Designing a minibinder for an HTH tetR-type domain-containing protein

Target sequence: MQERARATRRSLLDAAAHLFAQQGYAGTSVNDISARSGRTSGSVYFHYASKEGIALAVVRAGFATWPGLVARYGDRSMPPLDRLVALSYEVARALAEDPLTRAGARLWAERDTIGVPLPDPFPLWTTAVTRLLAQARSGGELAAHVRPAPAARTLVRAFFGFCTLTEALEGPGALPGRLSDWWQLTLPSLQDPPRPGRSSAWPGPADGGPHPLERTVPGPARPVSRPSPGAARATVSLPVGSPVPRRASESSRRS

Starting binder: SKKLEKYISQQHGVFNYLYEDYGDEYSKEEILDMVRENAKKRLPELSEEEIDYMMEEIRKKVLN

Predicted structure:
């Protein structure tokens, strides 16, 4: 019972995440979820109680890895601003590759139309970024005019707003390239001494990934079709060796 | 009530789901007990009396 129930819950969760990410909360019905998953509407009601219940589960699952991600970058040997940049790319990658993460973010944005309270991820992020900026201050890396807590609030809001709009205009696959552009503009204002506007490359995994110099800032692997705002630009390639998508490919096998 | 008619329909669907998956291991009565316990957990807005009424209506439909 438990193993089969887990497979069913996961199949329903994945179907709901796909639909919520694509067409939002109001545009998705329990019948849509059952049809996409190949399960009955009774399974949705048994495992999640309601449309609100499965939406809450999607948000929880979409944000589930974020506390561990924050902890992993809290006390690394990397300089604090490099850790901030790396952390931003981890989130951008999750939004680009994981329908659960995208659905969680979209549902949270639509929270006023959903009849249950949803977890708020932003105090976690604001606290984490404040700590990174405070560490940069202590290490002499932070520009004198930057106050850690107010700057963290601004950066978190700007980052998630930027990701939301980039996804809406160009699709989630554009996020790594546009995030590189964003840091080229933003990062010099945080640094002391100010460095010329360079972007950080997508740094690979913190646990023994490629050498940092091998992670140069690439240009987009493929232009988003229409409308493409950034025509030709002098860009670098995306890092080679795309990983397997995080969770999107792990649908349960039918039998 | 009109409120309960929607819940009865949804929870009848829960019975059908469980019976399809576990009907060779459990009787219809045991599956009705599973539906009842799941409703207590998942539907705190329903009183015990409302759950009792709902389960009796489902019982009539599935034990015919």
């Amino acid at each position: 019972m438990q193993e089969r129930a887990r497979a069913t819950r996961r199949s329903l969760l994945d179907a709901a995440a796909h639909l919520f990410a694509q067409q939002g909360y109001a545009g998705t019905s329990v019948n849509d979820i059952s049809a996409r998953s190949g399960r009955t509407s009774g399974s949705v009601y048994f495992h999640y109680a309601s449309k609100e219940g499965i939406a809450l589960a999607v948000v929880r699952a979409g944000f589930a890895t974020w506390p561990g991600l924050v902890a992993r970058y809290g006390d690394r040997s990397m300089p604090p601003l490099d850790r901030l940049v790396a952390l931003s790319y981890e989130v951008a990658r999750a939004l680009a590759e994981d329908p659960l993460t995208r659905a969680g973010a979209r549902l949270w944005a639509e929270r006023d139309t959903i009849g249950v309270p949803l977890p708020d991820p932003f105090p976690l992020w604001t606290t984490a970024v404040t700590r990174l900026l405070a560490q940069a201050r202590s290490g002499g890396e932070l520009a004198a005019h930057v106050r850690p807590a107010p700057a963290a609030r601004t950066l978190v809001r700007a980052f998630f707003g930027f990701c939301t709009l980039t996804e809406a205009l160009e699709g989630p696959g554009a996020l790594p390239g546009r995030l590189s552009d964003w840091w080229q503009l933003t990062l010099p204002s945080l640094q002391d001494p100010p460095r010329p506007g360079r972007s950080s490359a997508w740094p690979g995994p913190a646990d023994g990934g490629p050498h940092p110099l091998e992670r140069t800032v690439p240009g987009p692997a493929r232009p988003v079709s229409r409308p493409s705002p950034g025509a030709a630009r002098a860009t670098v390639s995306l890092p080679v060796g795309s990983p397997v998508p995080r969770r999107a490919s792990e649908s349960s096998r039918r039998s | 009530s009109k409120k309960l008619e929607k819940y009865i329909s949804q929870q009848h669907g829960v019975f059908n789901y469980l019976y399809e998956d576990y009907g060779d291991e459990y009787s219809k009565e045991e599956i009705l007990d599973m539906v009842r316990e799941n409703a207590k957990k998942r539907l705190p807005e329903l009183s015990e009396e409302e759950i009792d009424y709902m389960m009796e209506e489902i019982r009539k439909k599935v034990l015919n």

The structures and binding effects described here may be plausible, but all are computed, not measured.

Is there any binding benefit from V14E with Y17Q? None: the pair is predicted to be a serious liability. In the starting binder's first helix, V14 rests against target Y45 and F46, while Y17 lies against target T8, G42, S43, F46 and H47 and hydrogen-bonds to H47. The mutant cannot be placed reliably on the target. Putting a charge beside aromatic rings and removing a broad tyrosine surface could each be costly. The starting binder remains the working design.

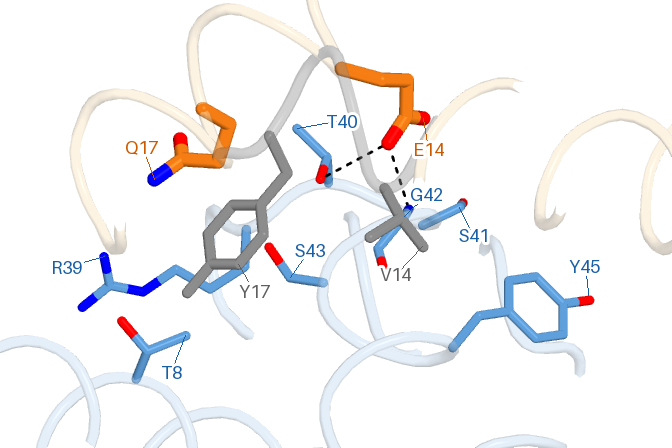
Binder changes V14E and Y17Q near target T8, G42, S43 and Y45, with old side chains gray, new ones orange and target residues blue. These views use one predicted model apiece and draw its polar contacts as dashes; the text counts only contacts that most of the models share.

Should we expect Q11F with V14A to boost binding? No, expect a steep decline. Binder Q11 only grazes target Y45, whereas V14 meets both Y45 and F46. Again no dependable binding position emerges. Alanine may leave a gap against the rings, or the bulky phenylalanine may fit poorly nearby.

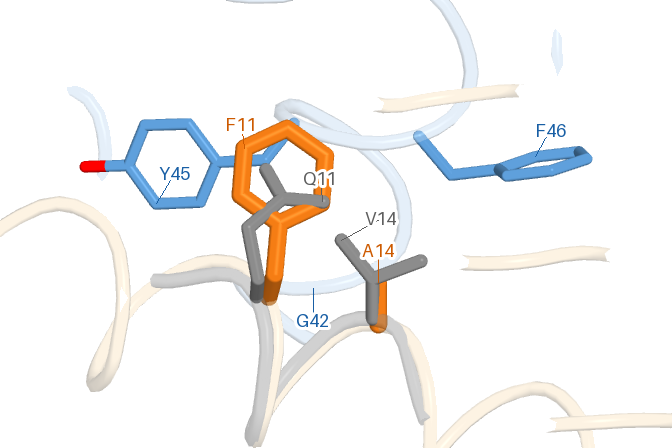
Q11F and V14A laid onto the earlier design's pose, beside target G42, Y45 and F46.

True or false: D21E with Y22E would raise affinity? True, predicted affinity goes up. Binder D21 has only a backbone hydrogen bond to target R4, and Y22 touches target M1 and R4 and hydrogen-bonds to the M1 backbone. In the mutant, both glutamates form salt bridges with R4, and E22 still touches M1. Glutamate is one carbon longer than aspartate, which probably helps position 21 reach the positive arginine. This becomes the working design.

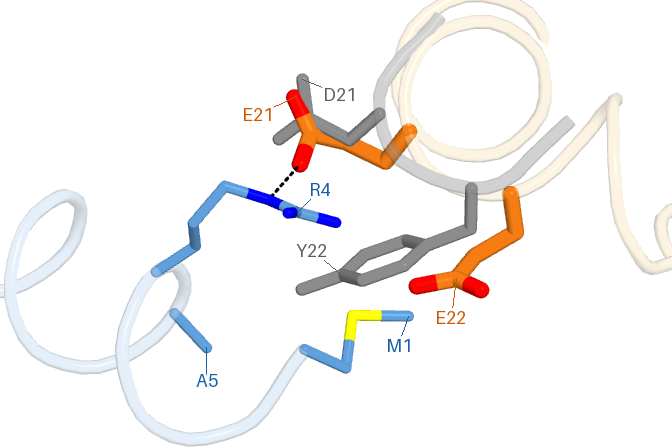
D21E and Y22E with target M1, R4 and A5.

What happens to binding when the binder carries K3R and R42Q? It improves in the prediction. Binder position 3 makes no lasting target contact with either side chain. In the second helix, R42 hydrogen-bonds to the backbone of target F46 and H47 and touches H47 and A49. Q42 instead bonds to the backbone of Y45 and F46 and keeps the A49 contact. Its amide may suit these backbone groups, though the contacts do not clearly explain the gain, especially as binder E22 loses its salt bridge to R4. Both changes join the working design.

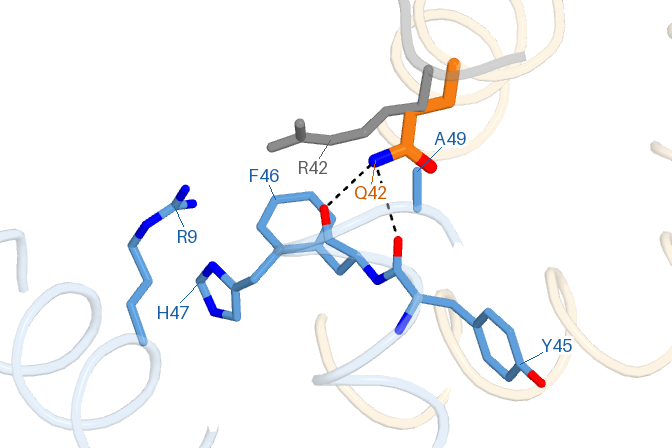
R42Q with target Y45, F46, H47 and A49.

Are L18R and E21N together a gain, a loss or a wash? A large predicted loss. Binder L18 lies against target F46, and E21 pairs with target R4. The mutant has no credible placement. It swaps a greasy contact for a charged group and removes the acid facing R4, and either could be responsible.

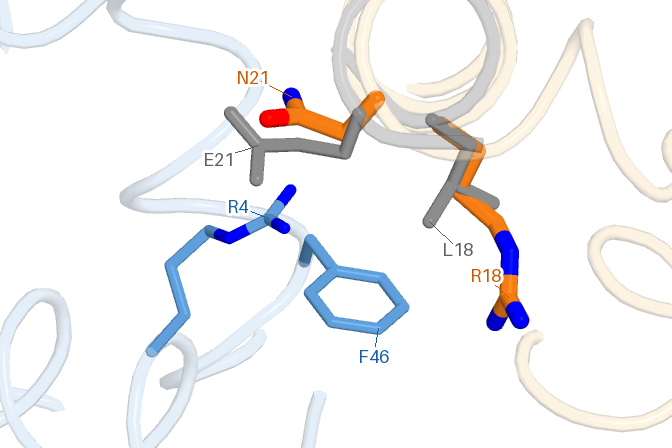
L18R and E21N with target R4 and F46.

Do L18V and E22S push affinity up or down? Down, by the model's estimate. Binder V18 still touches target F46, but S22 gives up the faint contact E22 had with target R4. The binder shifts, and its Q42 loses the hydrogen bond to the target Y45 backbone. Perhaps the shorter side chains no longer support the same seating.

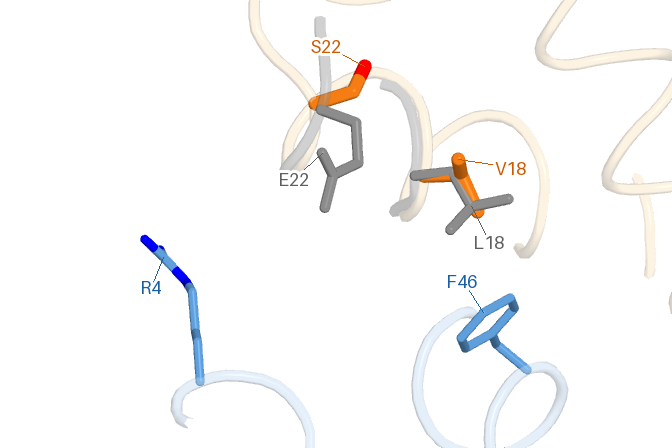
L18V and E22S with target R4 and F46.

Does binding benefit from V14M with E22Q? No, the computed penalty is heavy, and the mutant's position on the target is uncertain. Since binder E22 only brushes target R4, suspicion falls more on position 14. Methionine is hydrophobic like valine, but may be too long for the space against target Y45 and F46.

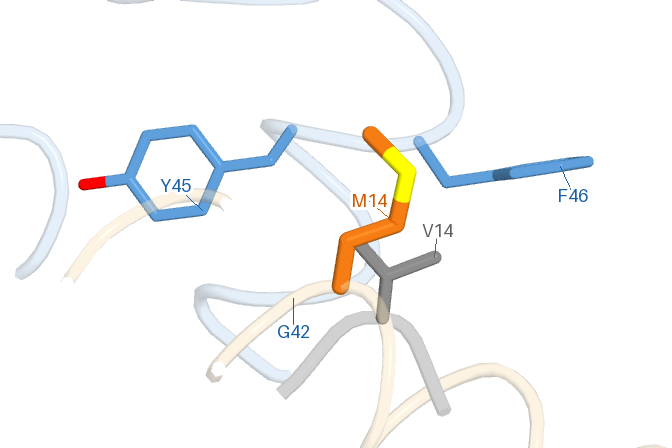
V14M with target G42, Y45 and F46.

Should we expect a boost from Q10M with E21G? No, expect a decline. Binder M10 rests on target Y45 as Q10 does, but G21 hardly reaches target R4. The lost salt bridge is the likelier cause, and glycine also tends to destabilize helices. The working design stays as it is.

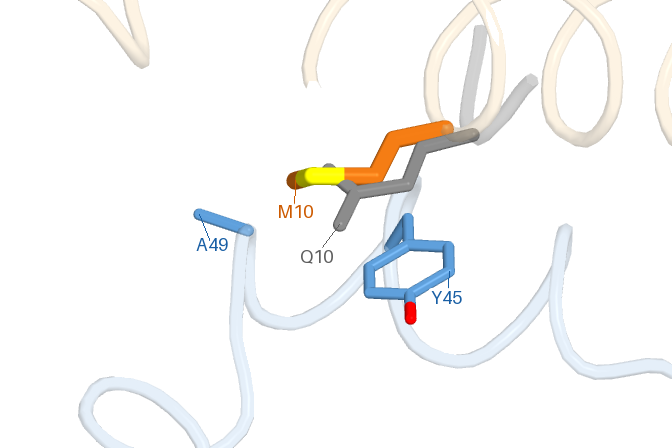
Q10M with target Y45 and A49.

True or false: E22Y with Q42K would raise affinity? True, modelled affinity rises. Binder Y22, the original residue, trades a marginal touch on target R4 for contact with target M1, and binder Y26 now meets M1 too. K42 gives up the bond to the target Y45 backbone, keeps the one to F46, and lies against H47 as well as A49. Binder N38 also regains its hydrogen bond to the F46 backbone. Better coverage of both patches may explain the gain, which belongs to the pair. This mutant is the new working design.

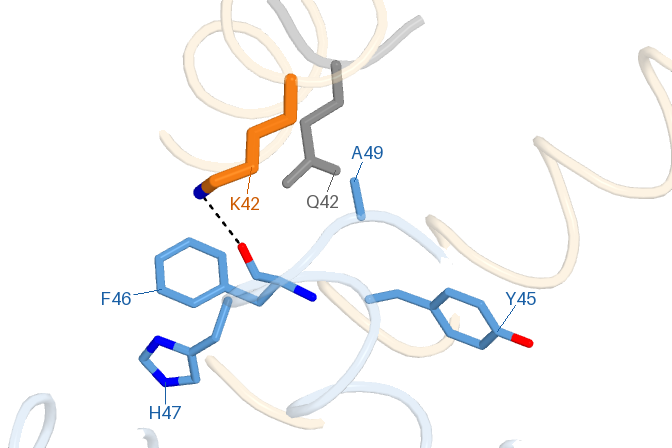
Q42K with target Y45, F46, H47 and A49.

What happens when the binder carries Q10E and E45D? Predicted binding stays about level. Binder E10, similar in shape to glutamine, keeps the contact with target Y45. Binder position 45 sits in a loop and has no steady contact before or after. Neither change is kept.

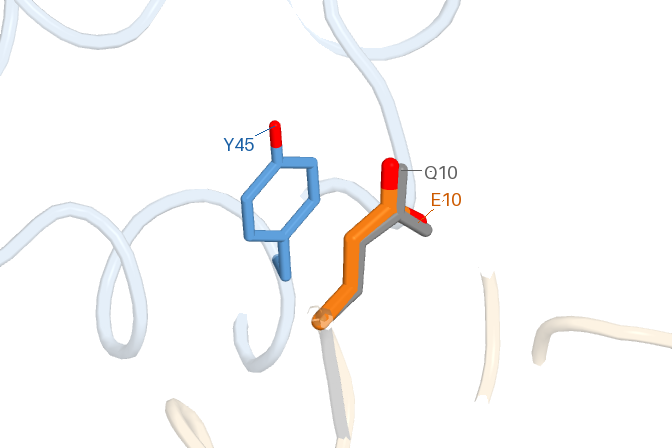
Q10E beside target Y45, with the old binder laid onto the new pose.

Is Q10E with L43Q a gain, a loss or a wash? A predicted loss. Binder E10 again touches target Y45, while loop residue 43 loses its light contact with target A49. Because Q10E appears harmless in the previous mutant, L43Q is the likelier cause. So faint a contact explains little, and the leucine may also help hold the binder's own shape.

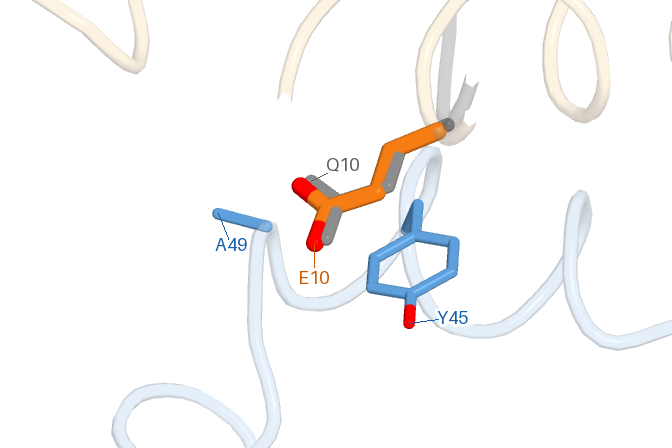
Q10E with target Y45 and A49.

Do L18V and N38E move affinity up or down? Sharply down, according to the prediction. Binder V18 still meets target F46, but the binder sits in a different pose. N38 both rests against F46 and hydrogen-bonds to its backbone, whereas E38 only skims target S242. Glutamate cannot donate a hydrogen bond as asparagine does, which may matter here, although L18V also appears in an earlier losing mutant.

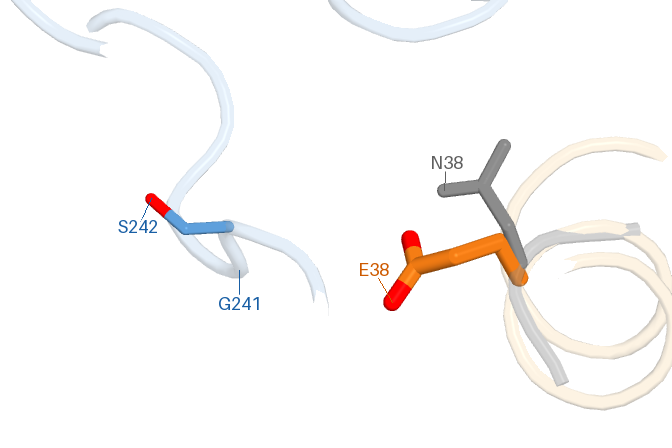
N38E near target G241 and S242, with the old binder laid onto the new pose.

Is there any benefit from V14I with K42E? None, the pair is a major liability in the model. Binder I14 retains contact with target Y45 and F46. E42 keeps only target A49, losing the H47 contact and the bond to the F46 backbone. The binder shifts, and its N38 loses F46 altogether. Arginine, glutamine and lysine can all donate hydrogen bonds to backbone oxygens, which glutamate would instead repel. That may explain the fall, but the larger isoleucine could contribute.

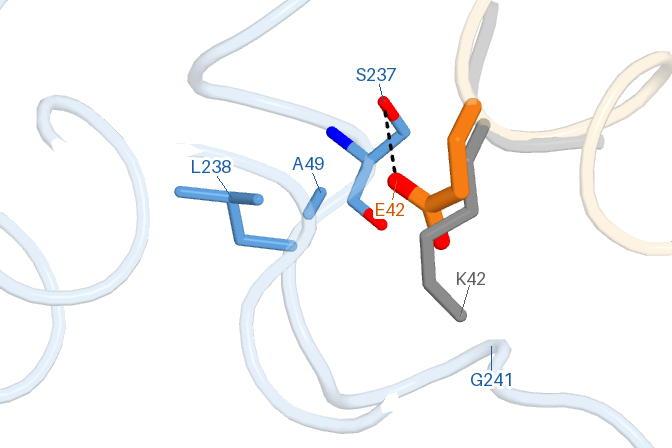
K42E with target A49, S237, L238 and G241, with the old binder laid onto the new pose.

Should we expect V14F with L18F to strengthen binding? No, expect a severe drop. Binder V14 and L18 sit a helical turn apart and both touch target F46. With two phenylalanines, the model finds no convincing complex. Aromatic rings can pair well, but these probably crowd a site that suits smaller side chains.

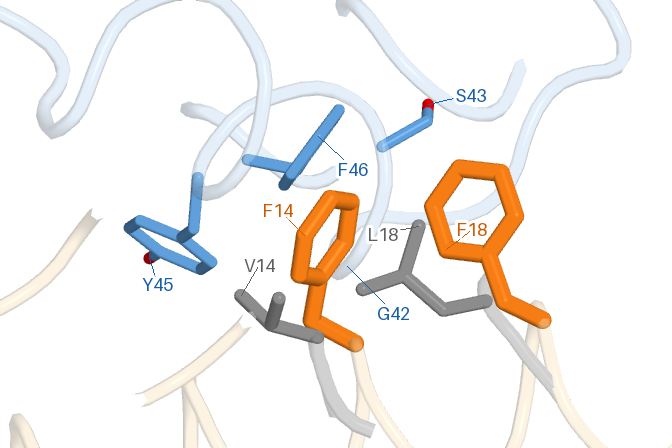
V14F and L18F laid onto the earlier design's pose, with target G42, S43, Y45 and F46.

True or false: Q10Y with E21K would raise affinity? False, predicted affinity falls a long way, and the mutant has no trustworthy placement. Binder E21 has a salt bridge and a backbone hydrogen bond with target R4, so lysine there would set one positive charge against another. Tyrosine may also be too bulky where binder Q10 meets target Y45.

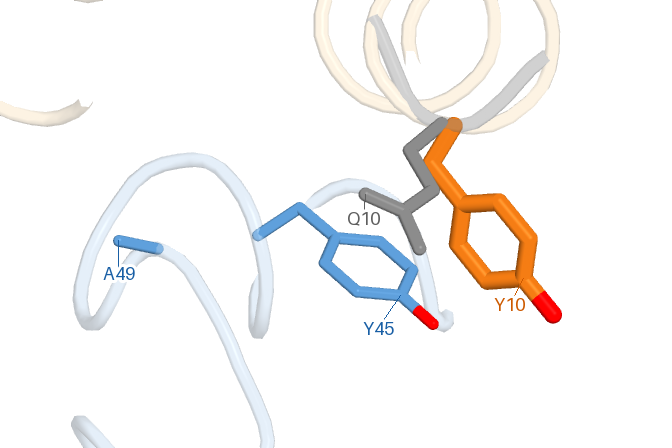
Q10Y laid onto the earlier design's pose, with target Y45 and A49.

The best design overall is the working design reached with E22Y and Q42K. It differs from the start by K3R, D21E and R42K, and is predicted to bind far better, with a confidently modelled interface.

Final binder: SKRLEKYISQQHGVFNYLYEEYGDEYSKEEILDMVRENAKKKLPELSEEEIDYMMEEIRKKVLN

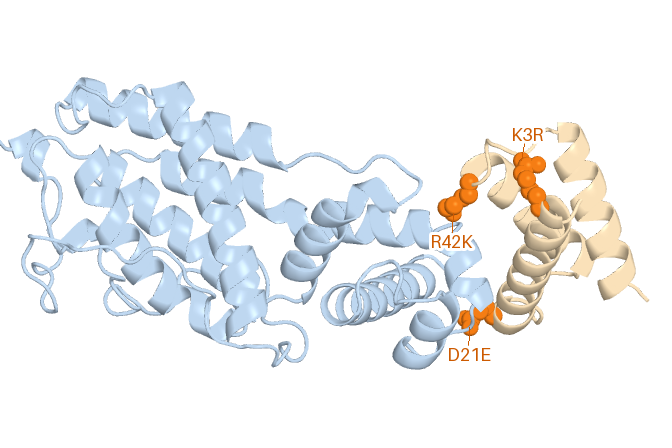
The whole final complex, with the target pale blue, the binder pale orange and side chains that differ from the start as orange spheres.

For this target, the predictions favor a close fit around its Y45, F46 and H47. Binder V14 and L18 supply modest hydrophobic side chains, and Y17 adds a broad ring and a hydrogen bond to H47. Every mutant that replaces V14 or L18 fares worse, though each carries two changes. Binder positions 38 and 42 appear to need hydrogen-bond donors for the target backbone, with asparagine and lysine in the best design. Glutamate at binder position 21 complements target R4, while Y22 and Y26 cover target M1. Binder position 10 seems to tolerate glutamine or glutamate against Y45, and L43 looks worth keeping. The predictions argue against charge or extra bulk at 14 and 18, acids at 38 and 42, and losing or reversing the negative charge at 21.